# Fitting a minibinder to enterobactin synthase component D

This site on enterobactin synthase component D, from Enterobacteriaceae, posed a problem of mixed chemistry. Aromatic and aliphatic side chains lay among glutamates, arginines and exposed backbone, so a binder had to cover greasy surface without stranding the polar groups beside it. Every structure and outcome here came from computational prediction, and none was measured at the bench.

Target sequence: MQTTLTSLTFAGQLLWRVDFSPDTFTPADLLWLPHHAMLANAVARRQAEHLAGRIAAVAALRAAGAPFSPPGIGAHREPRWPVGFTGSITHTCHRAWAAVITTPGGIGIDVENLMDAQTARELAPGIIDTQERALLARTPLPFASALTLAFSAKESLFKALFPQVGDWFGFECAKVVALDDHQLTLRLVCPVGPFASGQCFTLHWRQEAQQILTLVNAPGSG

Starting binder: SLREKLIKKLKRFLNVFQKMFSIDINIEEFLKKVEEKLEKAKSEEEMEKIYKKAVKFLFKNKRSF

A model of the two together, with the target as the first chain:
């Protein structure tokens, strides 16, 4: 598969990006992954996206001085990170991102294509409540862009907290309470694993063309 | 009826959800299961809860790491 690997720093975090051409993917490319057999029944596009994500993750692990074999797949489909490290992987159909940090703590990253207006209207009730909708409507962003940002922020928070929570929690557990040109704040409205109700998390965000990227660090419990 | 309105609403939701996200569920079977639950529901409150759970299930199945 044709790929281009680059790095950049976002909000003080080193990120690794893989730009890839899914049209150049072949099943033989999966043999780079020790866990390739687990992907045998996935469609080619999903195989290509997974491969690109793992290429980005290996680059991030290598840069961190970690064991840098491709991360496996855990029981909840989470990436398996080596002892002493954690990270996050995200992708669209042509681009994958990864970040790695040392433990304790967590990191979540998420990239999303902007919603169109119809998609935003239909999905909004499943992502945000009426108070959050009013807050997003007061921002300078088009509502569809603001909703995409809120969705991505809640996805990033889920990924950052999951290693310490160990279980599912829904969008209703975190509320958007602030949004400006480069940051968004989520507040928990219920306890989530070791994280308390009322606890706030500041997410960094940026838009590049028709994509939004969000990033959040979670503290270690203890 | 509320049952018919909620099924129509879920179908619209699925149409846009599939445009934005890849999902690995059998849509026809999913809708059939939701229709069966709505037929057995004894109140409008129960029907609304069934709809909300269906939407949460779709987002849970979209979530990846």
């Amino acid at each position: 598969m044709q790929t281009t690997l680059t790095s950049l720093t976002f909000a003080g975090q080193l990120l690794w990006r893989v730009d890839f051409s899914p049209d150049t993917f072949t099943p033989a490319d999966l043999l780079w992954l020790p866990h390739h057999a687990m992907l045998a029944n996935a469609v080619a596009r999903r195989q290509a996206e997974h491969l690109a994500g793992r290429i980005a993750a290996v680059a991030a692990l290598r840069a961190a001085g970690a064991p840098f074999s491709p991360p496996g797949i855990g029981a909840h489909r989470e990436p398996r990170w080596p002892v002493g490290f954690t990270g996050s992987i995200t992708h669209t159909c042509h681009r994958a991102w990864a970040a790695v940090i040392t433990t304790p703590g967590g990191i979540g990253i998420d990239v999303e294509n902007l919603m169109d207006a119809q998609t935003a209207r239909e999905l909004a009730p499943g992502i945000i409540d009426t108070q959050e909708r009013a807050l997003l409507a007061r921002t300078p962003l088009p509502f569809a862009s603001a909703l995409t940002l809120a969705f991505s922020a809640k996805e990033s928070l889920f990924k950052a907290l999951f290693p310490q929570v160990g279980d599912w929690f829904g969008f209703e557990c975190a509320k958007v309470v602030a949004l400006d040109d480069h940051q968004l704040t989520l507040r928990l409205v219920c306890p989530v694993g070791p994280f308390a109700s009322g606890q706030c998390f500041t997410l960094h965000w940026r838009q590049e063309a028709q994509q939004i990227l969000t990033l959040v660090n979670a503290p270690g419990s203890g | 009826s509320l049952r018919e309105k909620l099924i129509k609403k879920l179908k619209r939701f699925l149409n846009v959800f599939q445009k934005m996200f890849s999902i690995d569920i059998n849509i026809e079977e999913f809708l059939k299961k939701v229709e069966e639950k709505l037929e057995k529901a004894k109140s409008e409150e129960e029907m609304e809860k069934i709809y909300k759970k269906a939407v949460k299930f779709l987002f849970k199945n979209k979530r990846s790491f």

The binder had 65 residues, so any higher residue number belongs to the target; lower numbers are the binder's unless stated. Its first helix lay against Glu122 and Leu123, its third against Phe151 and Phe171, and its tail reached toward Phe158 and Phe162. In each round a script made swaps in the template, the best design up to then.

## The tail and the first helix

Round 1 combined K60Y and R63K. Lys60 had touched Trp168, while Arg63 had salt-bridged Glu155, hydrogen-bonded to the Phe169 backbone and leaned on Phe158 and Phe171. With both swaps, the modelled complex seemed more loosely bound. Tyr60 kept Trp168 and added a hydrogen bond to the Gly170 backbone, but Lys63 left the arginine's partners for the target's Arg46, where like charges may have repelled.

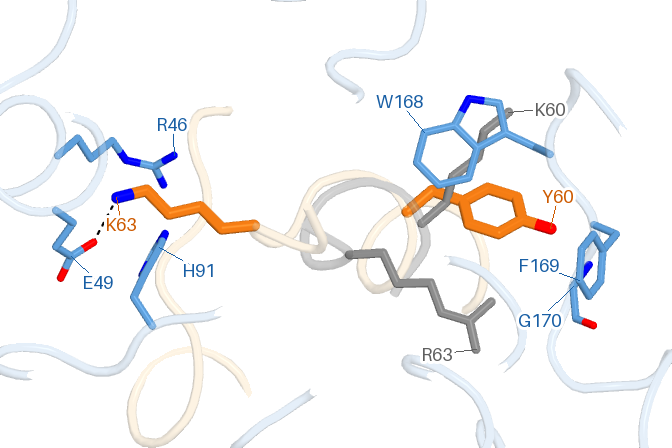
R63K and K60Y near the target's Arg46 and Trp168, with the old binder overlaid on the new pose; old side chains are gray, new ones orange and target residues blue. Dashes in these pictures mark polar contacts in a single prediction; the description keeps to bonds found in a majority of the models.

Round 2 tried M20H, where methionine had touched only Met115. The swap was predicted to favor binding, and it entered the template. His20 kept Met115, reached Thr119 and hydrogen-bonded to the Asn113 backbone, while the backbones of Lys60 and Arg63 gained bonds to Arg77. A compact ring with polar nitrogens probably suited this partly polar edge.

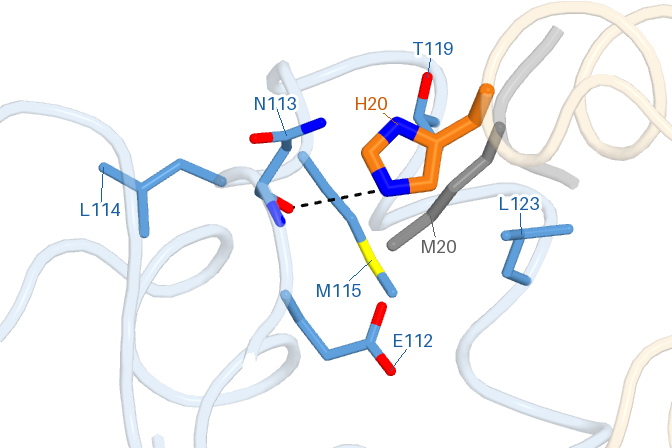
M20H beside Asn113, Met115 and Thr119.

## The hydrophobic patch around Leu123 and Phe151

Round 3 paired F17D with F59I. Phe17 had rested on Leu123, and Phe59 had spanned Gly126, Ile127, Phe151 and Phe171. For predicted binding, the pair was severely detrimental. No reliable pose emerged, though a carboxylate facing leucine and the loss of a broad ring were both plausible costs.

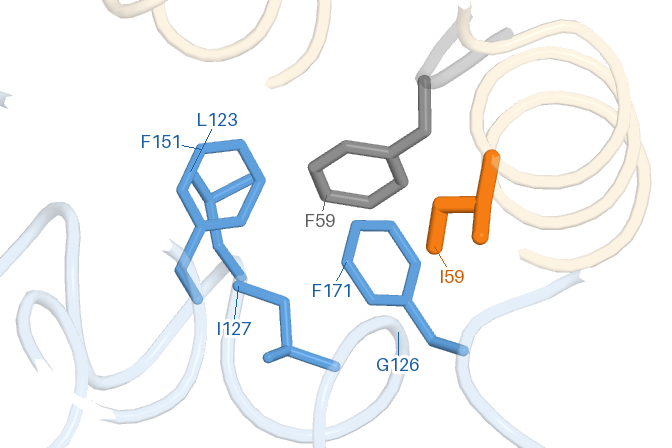
F59I with Gly126, Ile127, Phe151 and Phe171.

In round 4, F59I accompanied K62R, which replaced a lysine that salt-bridged Glu112 and touched Phe151. Swapped into the template, they badly impaired modelled binding. Arg62 added salt bridges to Asp110 and Glu155, but Ile59 lost Ile127 and Phe151. The extra charge pairing apparently could not make up for thinner packing, although either swap might have contributed.

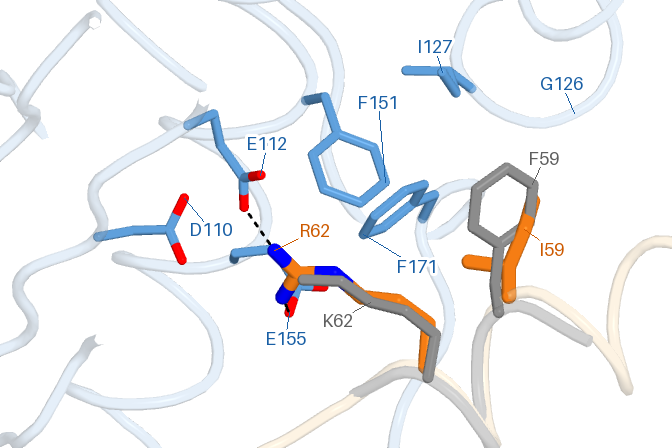
F59I and K62R among Asp110, Glu112, Phe151 and Glu155.

Round 5 used F17M and F59L to replace the ring on Leu123 and the ring spanning Ile127 and Phe151. The complex was predicted to be less tightly bound. Met17 still met Leu123, but Leu59, like isoleucine, held only Gly126 and Phe171. Hydrophobicity without aromatic reach seemed insufficient.

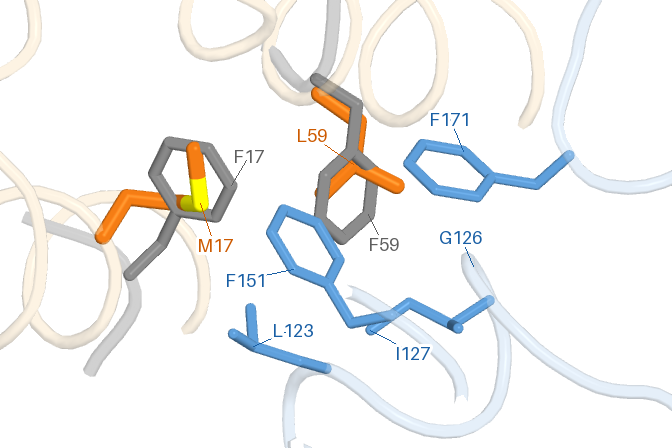
F59L and F17M near Leu123, Gly126 and Phe171.

Round 6 brought F21L and R63P. Phe21 had bridged Leu123 and Phe151, and Arg63 had engaged Glu155, Phe158 and Phe169. In the prediction, the combination was highly unfavorable. Leu21 lost Leu123 and Pro63 found no lasting partner, so the damage could have come from either position.

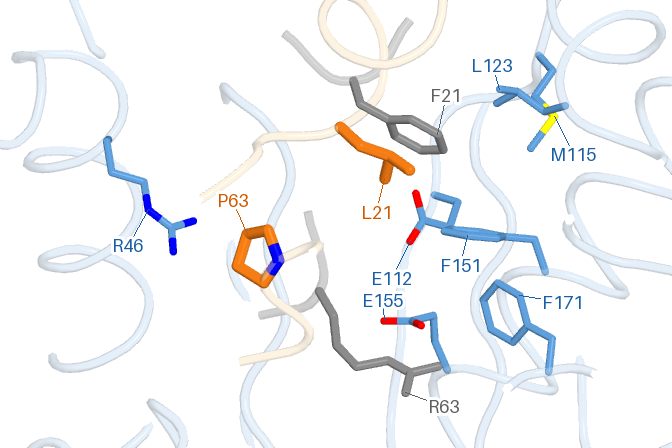
R63P and F21L with Leu123, Phe151 and Glu155.

Round 7 introduced F13H, at a ring lying against Glu122 and Leu123, and K62Y, at the lysine paired with Glu112. As far as computed binding went, this was very detrimental. His13 kept its neighbors, but Tyr62 moved to Glu155 and Phe171, and the whole pose shifted. Losing the salt bridge may have let the binder slide.

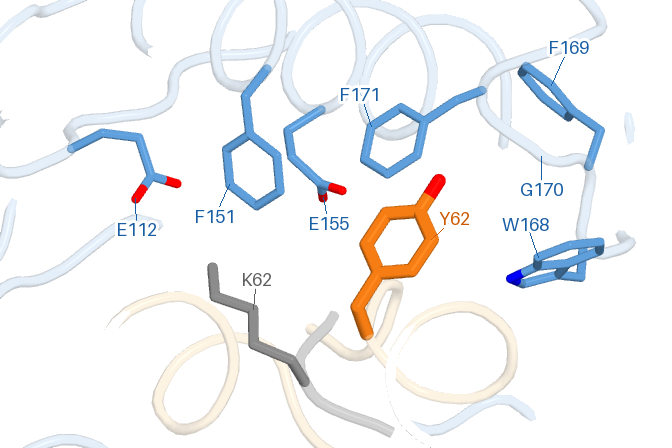
K62Y near Glu112, Glu155 and Phe171.

## The Asn113 edge and the Glu155 region

Round 8 tested H20F and R63M, replacing the histidine bonded to Asn113 and the arginine paired with Glu155. The change weakened predicted binding. Phe20 touched Leu114, Met115 and Thr119, and Met63 lay against Glu155, Phe158 and Trp168. Both still packed, so the lost polar interactions were a possible explanation.

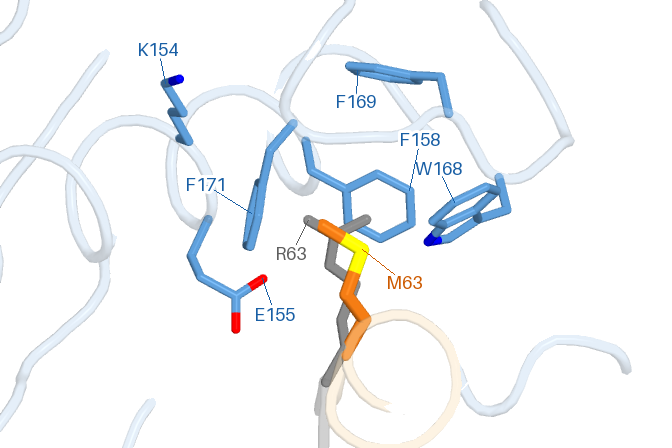
R63M beside Glu155, Phe158 and Trp168.

Round 9 made F21L alone, at the ring between Leu123 and Phe151. The modelled complex seemed far more loosely bound. Leu21 again held only Phe151, suggesting that a larger side chain was needed to bridge the patch. This swap could by itself have accounted for round 6.

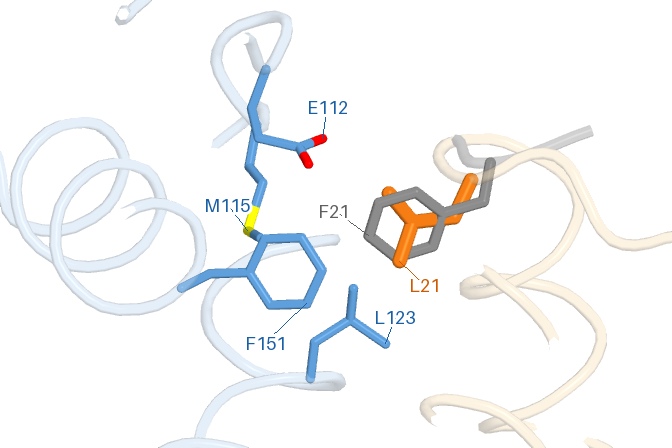
F21L with Leu123 and Phe151.

Round 10 joined V55L, at a valine grazing Gly126, to R63H, at the arginine against Glu155 and Phe158. Together they were predicted to be strongly unfavorable. Leu55 settled against Gly126, but His63 merely brushed Arg77. Vacating the arginine's site may have outweighed the new packing.

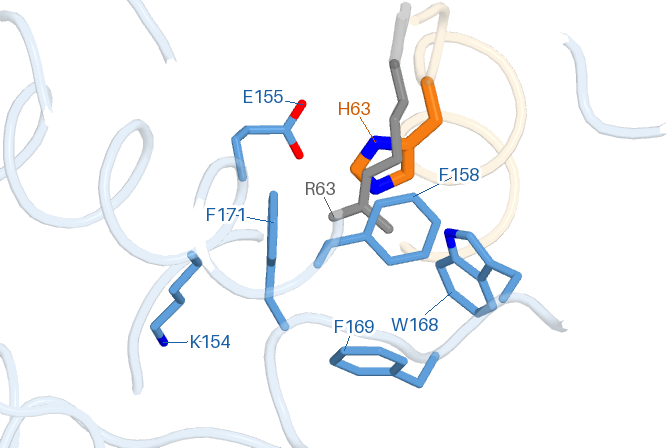
R63H with Glu155, Phe158 and Phe169.

Round 11 tried R63L alone, giving up the side chain that bonded to Glu155 and Phe169. For predicted binding it was about neutral, and the template kept arginine. Leu63 nestled against Phe158, Lys159 and Trp168 and retained the backbone bond to Arg77. The salt bridge thus looked dispensable given suitable packing, which cast more suspicion on H20F in round 8.

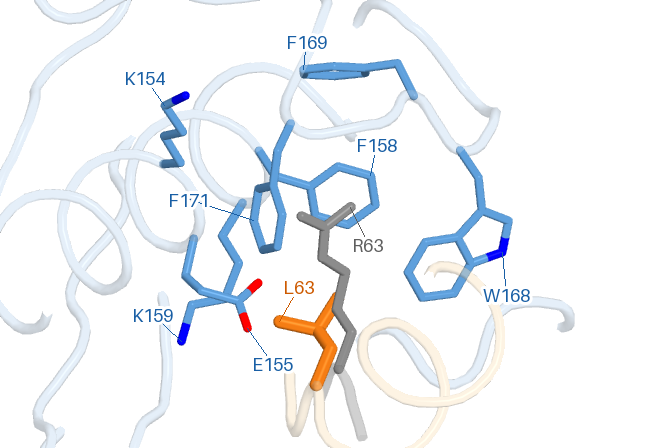
R63L among Phe158, Lys159 and Trp168.

In round 12, R12G and R63G removed the arginines paired with Glu122 and Glu155, respectively. Modelled binding suffered greatly. Gly12 had no stable contact and Gly63 only skimmed the target's Arg46. Nothing replaced the side chains, and glycine may also have loosened the helix and tail.

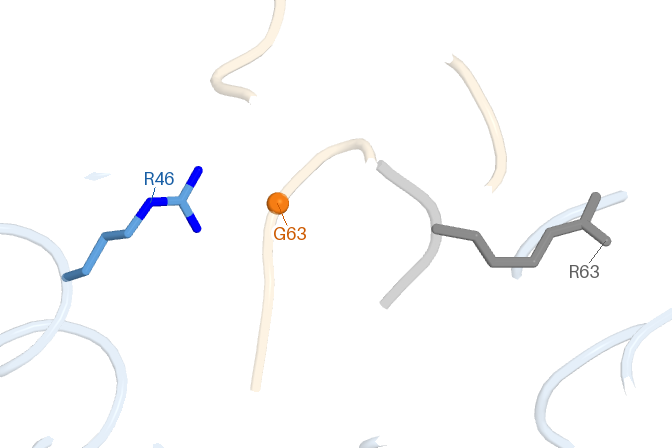
R63G near the target's Arg46, with the old binder overlaid on the new pose.

Round 13 combined H20I and R63F, again changing the partners of Asn113 and Glu155. The complex was expected to be much less tightly bound. Ile20 touched only Thr119, and Phe63 turned to Arg77. Isoleucine could not supply histidine's hydrogen bond, and the phenyl ring apparently did not settle where leucine had.

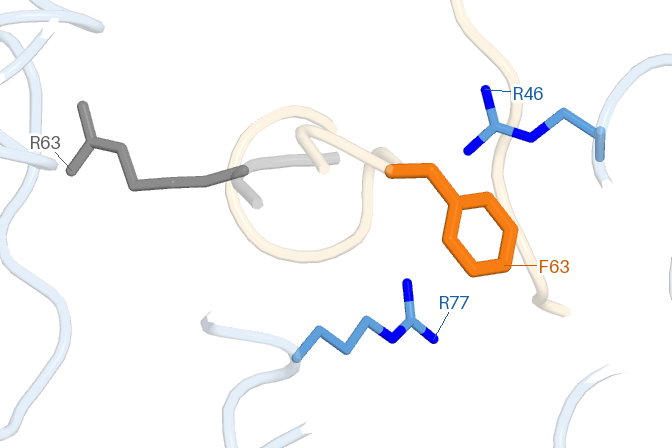
R63F near the target's Arg46 and Arg77, with the old binder overlaid on the new pose.

## The Arg77 loop and the helical faces

Round 14 made F65I, where the terminal phenylalanine had touched Arg77, Glu78, Pro79, Phe158 and Phe162. It seemed inconsequential for predicted binding and was not kept. Ile65 traded Arg77 and Pro79 for His76 but held the rest, suggesting that this site accepted different hydrophobic shapes.

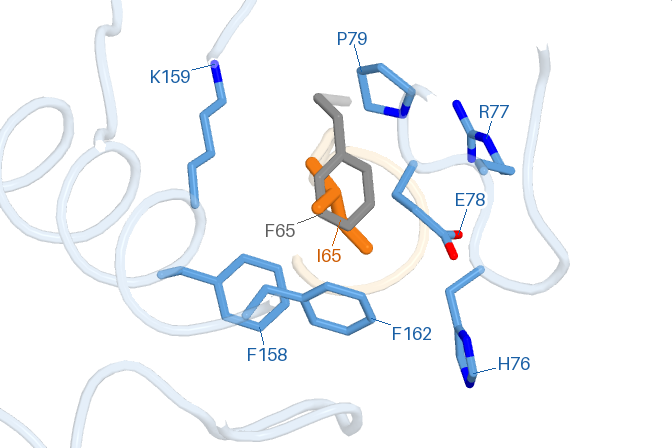
F65I between the His76–Pro79 loop, Phe158 and Phe162.

Round 15 paired F17N, at the ring on Leu123, with D24E, at an aspartate with no steady partner in the template. For computed binding, this was highly detrimental. The pose was too uncertain to interpret, but the result echoed round 3, when position 17 also turned polar.

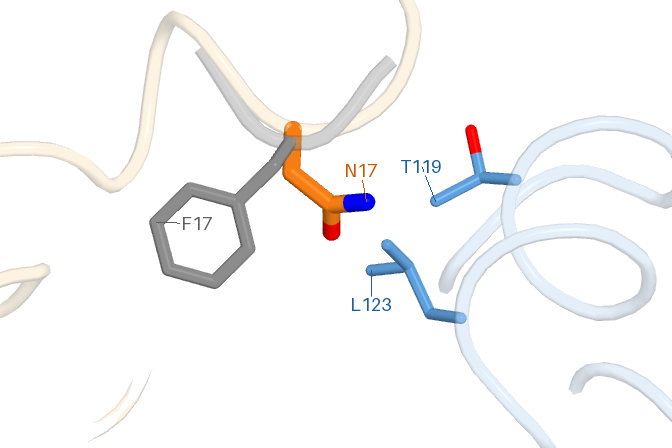
F17N near Thr119 and Leu123, with the variant overlaid on the earlier design's pose.

Round 16 tried F59Q alone, at the ring covering Gly126, Ile127, Phe151 and Phe171. The change sharply impaired predicted binding. Gln59 hydrogen-bonded to the Gly126 backbone and kept Phe171, but lost Ile127 and Phe151, as the aliphatic swaps had. A hydrogen bond was apparently poor compensation for that nonpolar coverage.

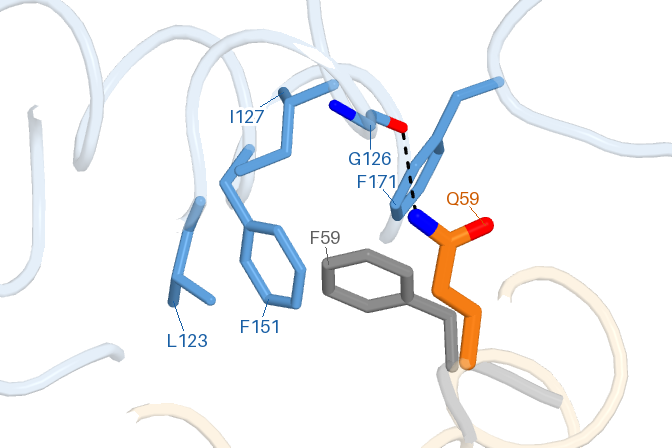
F59Q with Gly126, Ile127, Phe151 and Phe171.

Round 17 made R12K, at the salt bridge to Glu122. The modelled complex seemed about as tightly bound, and arginine stayed. Lys12 preserved the bridge, so either positive side chain appeared to serve.

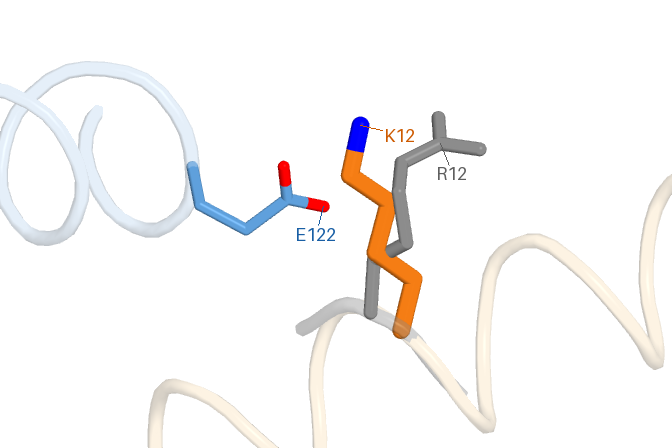
R12K beside Glu122.

Round 18 combined N61E, at an asparagine brushing Arg77, with F65W, at the ring between the Arg77 loop, Phe158 and Phe162. The pair was predicted to favor binding and became the template. Trp65 kept all of phenylalanine's partners and added His76 and Lys159, while Ser64 gained a hydrogen bond to the His91 backbone. Glu61 only grazed the target's Arg46 and Arg77. The larger indole was the likelier contributor, but a favorable charge effect from glutamate could not be excluded.

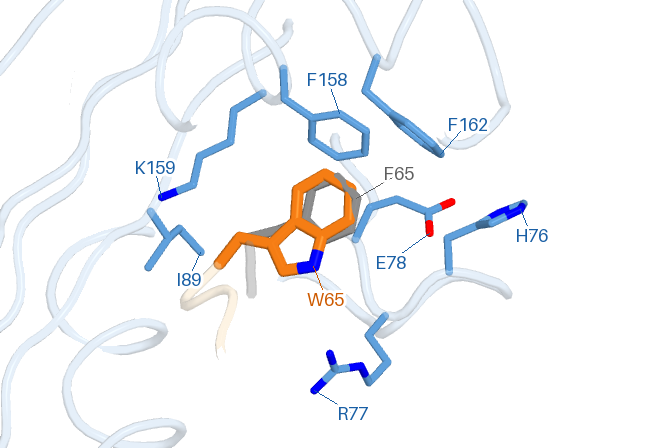
F65W among His76, Arg77, Phe158, Lys159 and Phe162.

## The design and its site

The best design carried M20H, N61E and F65W. It was predicted to bind far better than the start, with a confidently modelled interface.

Final binder: SLREKLIKKLKRFLNVFQKHFSIDINIEEFLKKVEEKLEKAKSEEEMEKIYKKAVKFLFKEKRSW

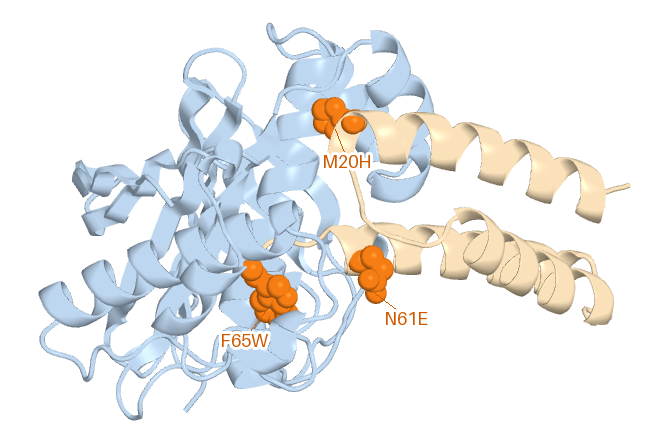
The final complex, with the target pale blue, the binder pale orange and side chains that differ from the start as orange spheres.

The predictions favored an aromatic core, with Phe21 bridging Leu123 and Phe151, and Phe59 reaching from Gly126 and Ile127 to Phe151 and Phe171. Leucine at 21 and glutamine at 59 each carried a large predicted cost. Combined swaps also argued, less directly, against aliphatic residues at 59 and polar ones at 17, and for keeping Phe13 and Lys62.

Around that core, the predictions favored histidine at 20 for the Asn113 backbone and accepted arginine or lysine at 12 opposite Glu122. Position 63 took arginine or leucine, both lying against Phe158; every variant that left that site fared worse, though always alongside another swap. Position 65 suited a hydrophobic residue, best of all tryptophan together with Glu61. The main thing to avoid appeared to be giving up the core's aromatic packing, even in return for new polar bonds.